Reading a Binding Site on the MobA Protein, Round by Round

Begin with an arginine. It sits in a strand of the target, its long side chain carrying a positive charge, and around it lie glycines, a methionine and a few greasy loop residues. A binder here has to deal with that charge, with the exposed backbone beside it, and with the oily patches nearby. The target is molybdopterin-guanine dinucleotide biosynthesis protein A (MobA) from Actinomycetes, and the binder is a small protein of 67 residues.

Target sequence: MTTAGIVLAGGGARRLSGVDKPQLVVGGKALLRRAVDALAGVSPIVVVGPEREGYPEVVWTVEAERGAGPVAALEAGLARVGDAEFVVVLAGDLAAVTTSTVDRLRAAIGGDDGAVLVDPDGRLQWLIGVWRVAAVRSALPELTGGASLRAVFGGLRMVGVPSEPGESADIDTPEDLDGFSE
Starting binder sequence: SRKEEIAYYEKKALKKALKKVKKKTDKKIATIRAFMYFKWGGRYYFHFNVIYKDGTIDFVPISVKID

Computed backbone of the complex, before any changes:
């Protein structure tokens, strides 16, 4: 049984400062490098977004219309995973994701459609998860632009995997960088 | 089995979800379904999607103690 990976790494310039977040170095490692490293052991690794140097191991793709949202990006990534039965889906701005994160999600999915990380307060991390490719493909709307992840995944059945402290941390604002300055 | 354990607590959670919906609204339920569950701190958590007959959608989180 094969597992692919998708990192959603577009839209970085649309934040407060126009920063390309996947290239930000946090804890000695670019955010994109961290996400790709967390996918060690799955293949192919697909990155949805503008191509960046230093990633010979990944397959690059982009959604048909830039800025069309995360569901359109997911659709583009799913087009490149081939016959994989499972896919790990990660956001490109995660500051603390590891192979342990991915291993726990893969171990939890069982017969469900997906496994997603859950914060201690019950918040779902839609873009830290493992999914059955066939289930997600069937749940995609005909028009993916502007669609919400909740609308796609809410028709599926998933198990939550409780996060470890700080595991779901992302970089969304300049203030978030202050928490990871080393 | 794990499948039977989840089903047992999901049934309990559904009863609580239905009570919570009845207190919240007079709308008639078309479907109610747990789309996500997890186990944490001696409890099972279930997140229900509720679709009403008028087409509107509600989200109902429930937890139940593990015996």
């Amino acid at each position: 049984m094969t597992t692919a990976g998708i990192v959603l790494a577009g839209g970085g310039a649309r934040r407060l400062s126009g920063v390309d977040k996947p290239q930000l170095v946090v804890g000695g490692k670019a955010l994109l490098r961290r996400a790709v490293d967390a996918l060690a052991g799955v293949s192919p690794i697909v990155v949805v977004g503008p191509e960046r140097e230093g990633y010979p191991e990944v397959v690059w793709t982009v959604e048909a219309e830039r800025g069309a949202g995360p569901v359109a990006a997911l659709e583009a990534g799913l087009a490149r995973v081939g016959d994989a039965e499972f896919v790990v889906v990660l956001a490109g701005d995660l500051a603390a994701v590891t192979t342990s994160t991915v291993d726990r999600l893969r171990a939890a999915i069982g017969g469900d459609d997906g496994a997603v990380l859950v914060d201690p307060d019950g918040r779902l991390q839609w873009l830290i998860g493992v999914w059955r490719v066939a289930a997600v493909r069937s749940a995609l709307p005909e028009l993916t632009g502007g669609a919400s992840l909740r609308a796609v995944f809410g028709g599926l059945r998933m198990v939550g995997v409780p996060s470890e402290p700080g595991e779901s941390a992302d970089i969304d604002t300049p203030e978030d960088l202050d928490g990871f300055s080393e | 089995s794990r499948k039977e354990e989840i089903a047992y607590y999901e049934k309990k959670a559904l009863k609580k979800a239905l009570k919570k919906v009845k207190k919240k609204t007079d709308k008639k339920i078309a479907t109610i379904r747990a789309f996500m569950y997890f186990k944490w701190g001696g409890r099972y958590y279930f997140h229900f999607n509720v679709i009403y007959k008028d087409g509107t959608i509600d989200f109902v989180p429930i937890s139940v103690k593990i015996d």

The arginine is target Arg157. In the starting design, Glu10 in the binder's first helix forms a salt bridge with it. The binder's first strand, residues 33 to 40, lies along the target strand holding Met158 and Gly160, and the backbones of Phe35 and Tyr37 hydrogen-bond with it. Asn49 and Phe59, on the second and third strands, reach toward the target helix that contains Arg150.

Everything below is computed: the structures are modelled and the outcomes are predictions of binding, with nothing measured in a laboratory. Each round tests one or two swaps on the running best, which changes only when a round improves on it.

1. The swaps are glutamic acid 10 to glutamine, in helix 1, and phenylalanine 38 to leucine, in strand 1. Scoring the pair suggests about unchanged binding to the target, so the starting design stays the running best. Glu10's salt bridge with target Arg157 shrinks to a glancing touch, and Ala34's backbone hydrogen bond to Arg157 goes too. Leu38 still covers Val118 and Gly160, as Phe38 did, and adds Pro162. Glutamine has no charge to offer an arginine, but the leucine contact may offset that loss.

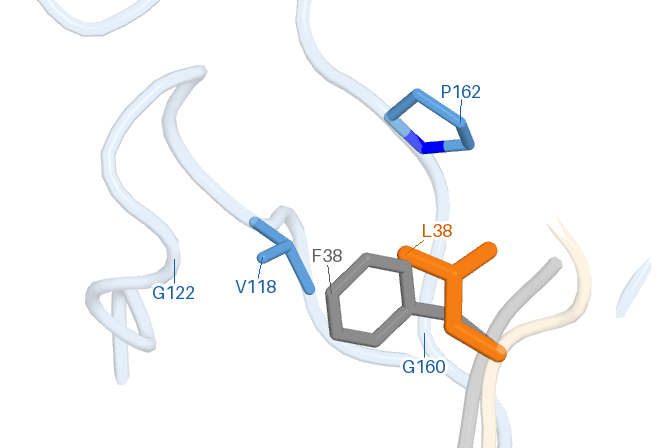
Phenylalanine 38 to leucine, with the old side chain in gray, the new one in orange, and target residues Val118, Gly122, Gly160 and Pro162 in blue. Dashes in these pictures mark polar contacts in a single prediction; the description keeps to bonds found in a majority of the models.

2. The swap is alanine 34 to tryptophan, in strand 1. After it, the predicted affinity for the target is far lower, and the running best is kept. Alanine 34 is small, and its backbone hydrogen-bonds to target Arg157. With tryptophan there, the model no longer places the residue with confidence, so no new contact can be read. The likely problem is bulk: a large ring system replaces a single methyl group close to the target.

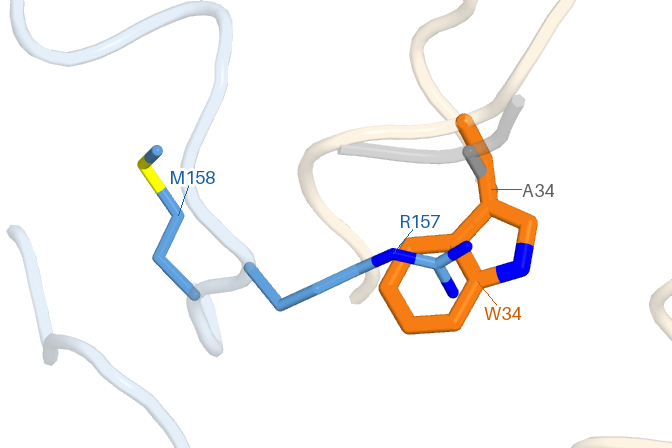
Alanine 34 to tryptophan, near target residues Arg157 and Met158.

3. The swaps are phenylalanine 35 to leucine, in strand 1, and asparagine 49 to alanine, in strand 2. Should both be adopted, the target is expected to be held much more weakly; neither is carried forward. Phe35 packs against target Leu124 and Gly154, while Asn49's side chain hydrogen-bonds to Arg150 and to the backbone of Gly154. Neither replacement is placed confidently. Alanine cannot make asparagine's side-chain hydrogen bonds, which may be part of the loss, but the round cannot divide the blame.

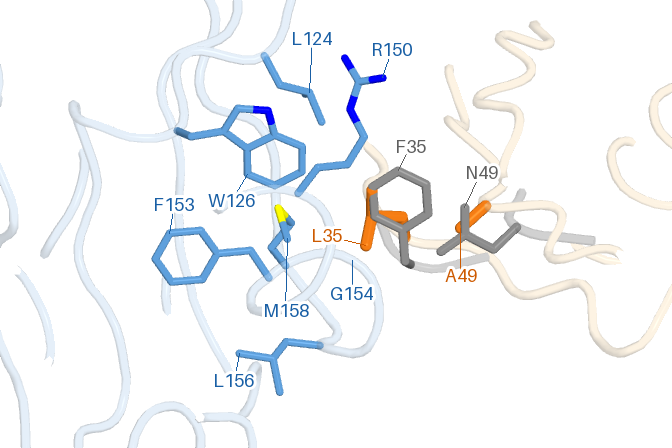
Phenylalanine 35 to leucine and asparagine 49 to alanine, with target residues Leu124, Trp126, Arg150, Phe153, Gly154, Leu156 and Met158.

4. Note on isoleucine 6 to glutamic acid, in helix 1, with alanine 34 to serine, in strand 1: predicted binding goes down, by a large margin, and the running best stands. Ile6 only grazes target Arg157, and Ala34 hydrogen-bonds to it through its backbone. Neither new residue has a confident position. A negative charge near an arginine might have been expected to help, and serine is only slightly larger than alanine, so the contacts do not explain the size of this drop.

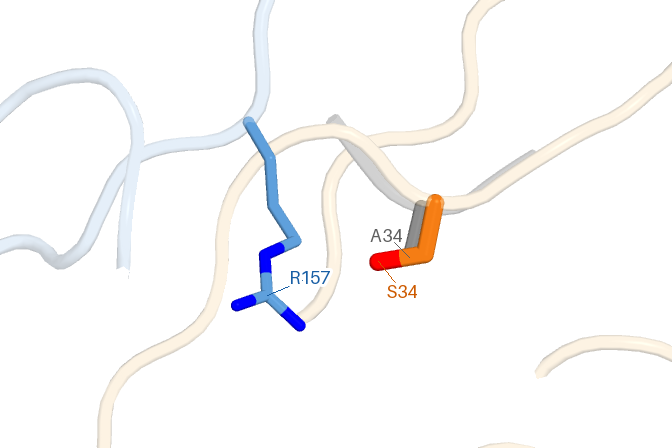
Alanine 34 to serine, beside target residue Arg157.

5. The swaps are tryptophan 40 to arginine, at the end of strand 1, and asparagine 49 to arginine, in strand 2. Adding them to the binder should make binding much tighter, and both join the running best. Trp40 packs on target Pro162; Arg40's side chain instead hydrogen-bonds to the backbone of Asp119 and Pro120. Arg49 gives up asparagine's hydrogen bonds and packs on Gly154, while Arg33 loses its packing on Gly155. A plausible reason is that arginine 40 can satisfy exposed polar backbone that tryptophan left alone, though the share owed to Arg49 is unknown.

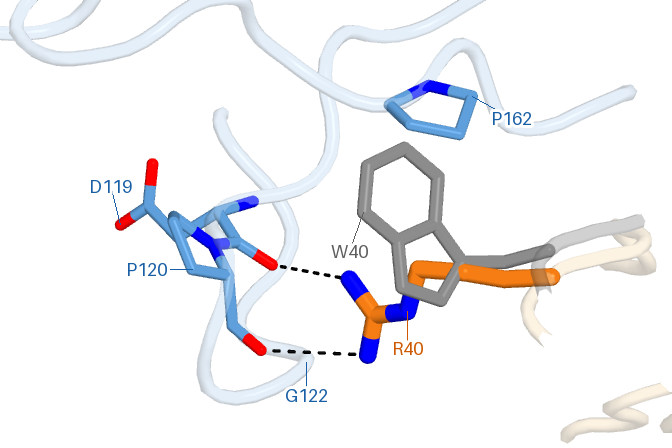
Tryptophan 40 to arginine, with target residues Asp119, Pro120, Gly122 and Pro162.

6. The swap is phenylalanine 38 to tryptophan, in strand 1. Scoring it suggests better binding to the target, and tryptophan enters the running best. Phe38 packs on target Val118 and Gly160; Trp38 keeps both and reaches Leu124. Its neighbour Met36 also picks up Val116 and Val159. The larger aromatic surface probably covers more of this greasy patch.

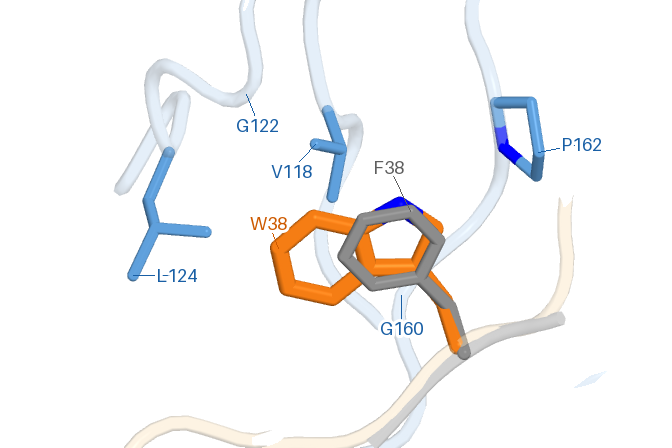
Phenylalanine 38 to tryptophan, with target residues Val118, Gly122, Leu124, Gly160 and Pro162.

7. The swaps are arginine 33 to serine, in strand 1, and arginine 49 to leucine, in strand 2. After both, the predicted affinity for the target is far lower, and the running best keeps its arginines. Arg33's side chain hydrogen-bonds to the backbone of target Gly155 and Leu156; Ser33 holds no lasting contact. Leu49 still packs on Gly154 but loses Arg49's hydrogen bond to that residue's backbone. Phe35 also comes away from Met158. Serine is probably too short to do arginine's work, and leucine's side chain cannot hydrogen-bond at all.

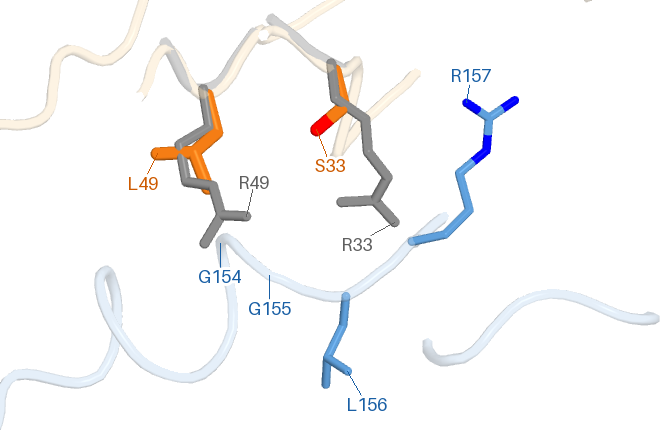
Arginine 49 to leucine and arginine 33 to serine, with target residues Gly154, Gly155, Leu156 and Arg157.

8. The swap is phenylalanine 35 to valine, in strand 1. Should it be adopted, the target is predicted to be held much more weakly, so phenylalanine stays. Val35 keeps the backbone pairing with target Met158, but Phe35's packing on Trp126, Gly154 and Met158 gives way to a contact with Gly155. Trp38 loses Leu124, and Arg49 shifts from Gly154 to Gly155. Phe59 does gain Gly154. This swap stands alone, so the loss belongs to position 35: valine is likely too small to fill the space of an aromatic ring.

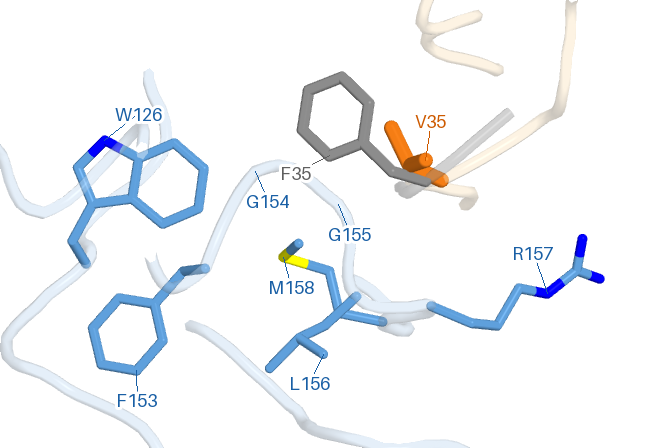
Phenylalanine 35 to valine, with target residues Trp126, Phe153, Gly154, Gly155, Leu156, Arg157 and Met158.

9. Note on lysine 39 to alanine, in strand 1, with phenylalanine 59 to leucine, in strand 3: predicted binding goes down, and steeply, so neither is kept. Position 39 brushes target Pro162 before and after, and position 59 packs on Arg150 either way. The visible losses are elsewhere: Phe35 leaves Trp126 and Met158, and Arg49 drops its hydrogen bond to the backbone of Gly154. Losing the aromatic ring at 59 may contribute, but the direct contacts do not account for so large a fall.

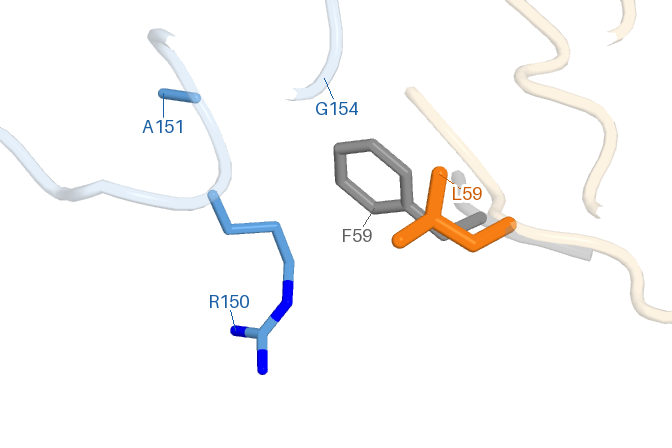
Phenylalanine 59 to leucine, with target residues Arg150, Ala151 and Gly154.

10. The swaps are methionine 36 to alanine, in strand 1, and phenylalanine 59 to tryptophan, in strand 3. Adding them to the binder should make binding tighter, and both enter the running best. Ala36 keeps target Leu124 and Met158 but gives up Val116 and Val159. Trp59 holds Arg150 and adds Ala151 and Gly154. Arg33 gains a hydrogen bond to the backbone of Gly154, Phe35 regains Leu124 and Trp38 touches Gly122, while Arg49 loses its hold on Gly154. The broader ring at 59 probably helps, though the two swaps are not separated.

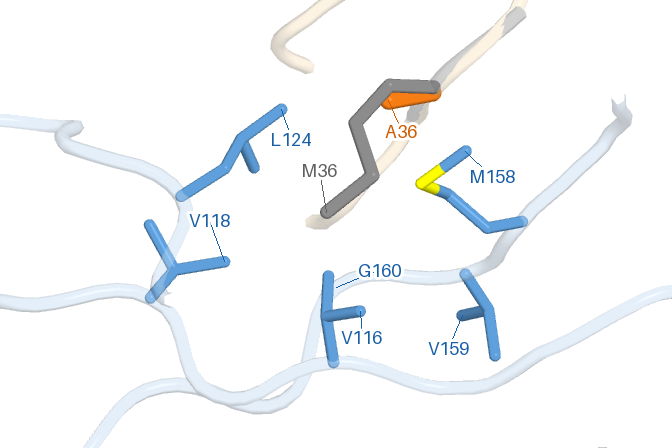
Methionine 36 to alanine, with target residues Val116, Val118, Leu124, Met158, Val159 and Gly160.

11. The swaps are tyrosine 37 to serine and arginine 40 to tyrosine, both in strand 1. Scoring them suggests poorer binding to the target, and the running best is unchanged. Ser37 keeps the backbone pairing with target Met158 and Gly160 but loses the hydrogen bond to Asp112 and all of Tyr37's packing. Tyr40 packs on Pro162 without Arg40's hydrogen bond to the backbone of Pro120. Glu10's salt bridge with Arg157 also disappears, leaving Arg33 near a like charge. Serine probably lacks the size and ring to replace tyrosine 37.

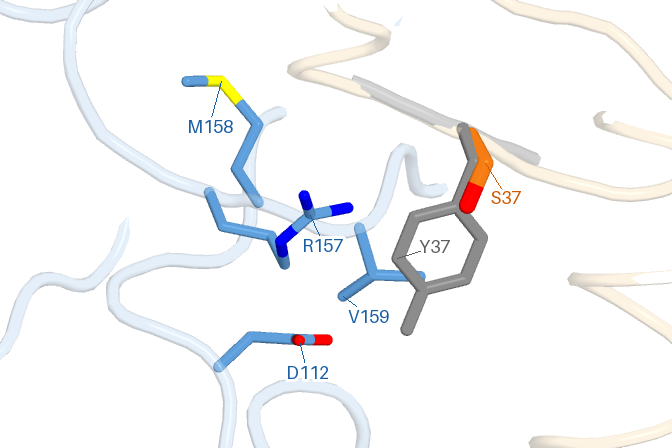
Tyrosine 37 to serine, with target residues Asp112, Arg157, Met158 and Val159.

12. The swaps are arginine 33 to phenylalanine and phenylalanine 35 to tryptophan, both in strand 1. After them, the predicted affinity for the target is lower, and neither is carried forward. Arg33 hydrogen-bonds to the backbone of target Gly154, Gly155 and Leu156; Phe33 merely packs on Gly155, Leu156 and Arg157. Trp35 keeps every listed contact of Phe35, and His47 loses Leu124. The likelier cost is at 33, where a phenylalanine side chain cannot hydrogen-bond, but a penalty from Trp35 is not excluded.

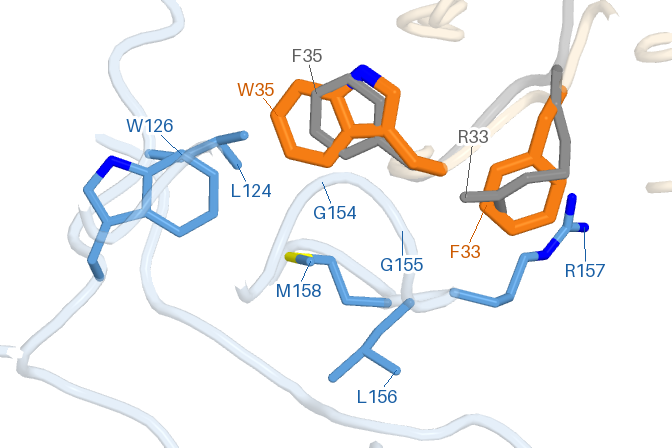
Phenylalanine 35 to tryptophan and arginine 33 to phenylalanine, with target residues Leu124, Trp126, Gly154, Gly155, Leu156, Arg157 and Met158.

13. The swaps are lysine 3 to arginine, in helix 1, and arginine 40 to tyrosine, in strand 1. Should both be adopted, the target is predicted to be held about equally tightly, so the running best remains. Position 3 has no lasting contact with either residue. Tyr40 keeps target Pro162 but loses Pro120, including the hydrogen bond to its backbone, while His47 gains one to the backbone of Gly122. That gain may balance the loss. The result also hints that the drop in round 11 came mainly from position 37.

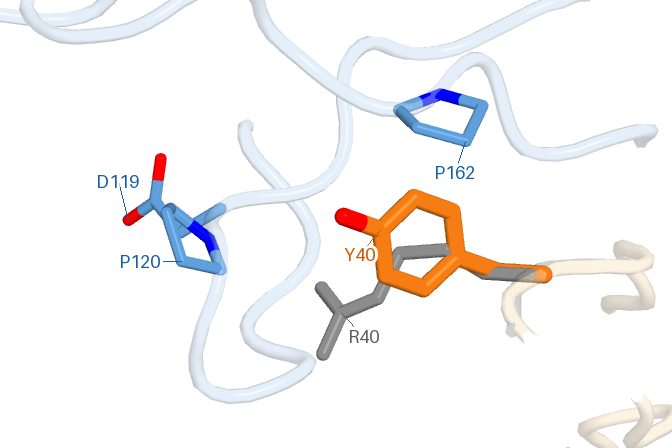
Arginine 40 to tyrosine, with target residues Asp119, Pro120 and Pro162.

14. Note on arginine 49 to threonine, in strand 2: predicted binding goes down, and arginine stays. By now Arg49 only skims target Gly154 and Gly155, and Thr49 skims Gly154 alone. Meanwhile Arg33 loses its hydrogen bond to the backbone of Gly155, and Trp59 loses Gly154. Threonine is shorter and uncharged, which may matter, but the direct contacts at 49 are too faint to explain the result.

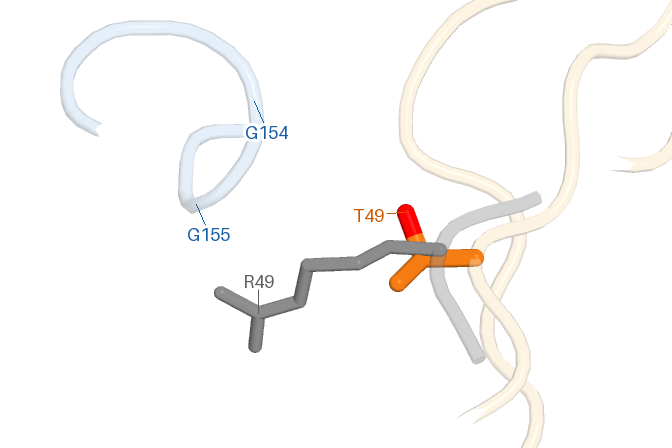
Arginine 49 to threonine, with target residues Gly154 and Gly155.

15. The swaps are phenylalanine 35 to methionine and alanine 36 to lysine, both in strand 1. Adding them to the binder should make binding much weaker, and the running best holds. Met35 keeps the backbone pairing with target Met158 but trades Phe35's packing on Leu124, Trp126, Gly154 and Met158 for Gly155 and Leu156. Lys36 touches the same Leu124 and Met158 as Ala36. Arg33 loses all three of its backbone hydrogen bonds. Methionine has no aromatic ring, which may be why it cannot hold phenylalanine's place, though a charged lysine beside greasy residues could also cost something.

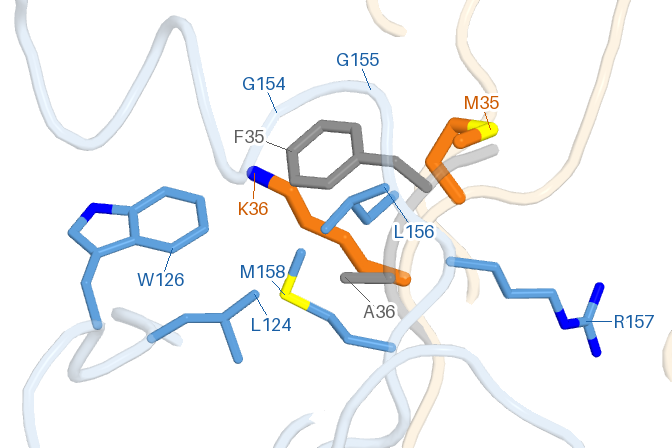
Phenylalanine 35 to methionine and alanine 36 to lysine, with target residues Leu124, Trp126, Gly154, Gly155, Leu156, Arg157 and Met158.

The overall best is therefore the design reached in round 10. It differs from the start at five positions, Ala36, Trp38, Arg40, Arg49 and Trp59, and is predicted to bind far better.

Final binder sequence: SRKEEIAYYEKKALKKALKKVKKKTDKKIATIRAFAYWKRGGRYYFHFRVIYKDGTIDWVPISVKID

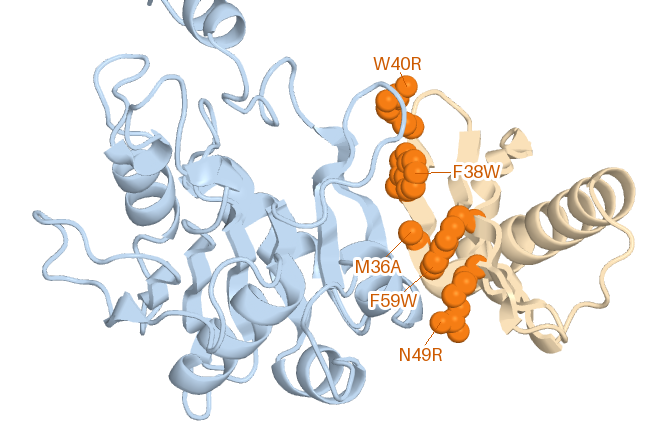
The whole final complex, target in pale blue and binder in pale orange, with the side chains that differ from the start shown as orange spheres.

What does this target want from a binder? The predictions favor a first strand that pairs with the target backbone at Met158 and Gly160 and carries the right side chains. Position 35 is the clearest case: phenylalanine is favored, and valine alone is costly. Leucine and methionine also fare badly, each with a partner, and tryptophan keeps the contacts without a demonstrated benefit. Position 38 favors a broad aromatic, with tryptophan ahead of phenylalanine over Val118, Leu124 and Gly160.

Position 33 appears to need a long side chain that can hydrogen-bond to the backbone of Gly154, Gly155 and Leu156. Serine and phenylalanine both accompany losses, though never alone. Tyrosine at 37 likewise looks worth keeping for Asp112 and the strand beside it. Position 34 is best left as alanine: tryptophan alone is strongly disfavored, and serine came with a second swap.

At 59, tryptophan over Arg150, Ala151 and Gly154 looks favorable and leucine does not, but both were tested in pairs. Arginine at 49 is preferred to threonine, for reasons the contacts leave unclear. Position 40 is more forgiving: arginine arrived with a large gain, yet tyrosine later came out level beside a distant swap. At 36, alanine is acceptable, and lysine is a risk.

The things to avoid, then, are shrinking the aromatics at 35 and 38, enlarging position 34, and giving up the arginine at 33. Glu10's salt bridge with Arg157 makes chemical sense, but its loss in round 1 came with no net change, so its value remains open.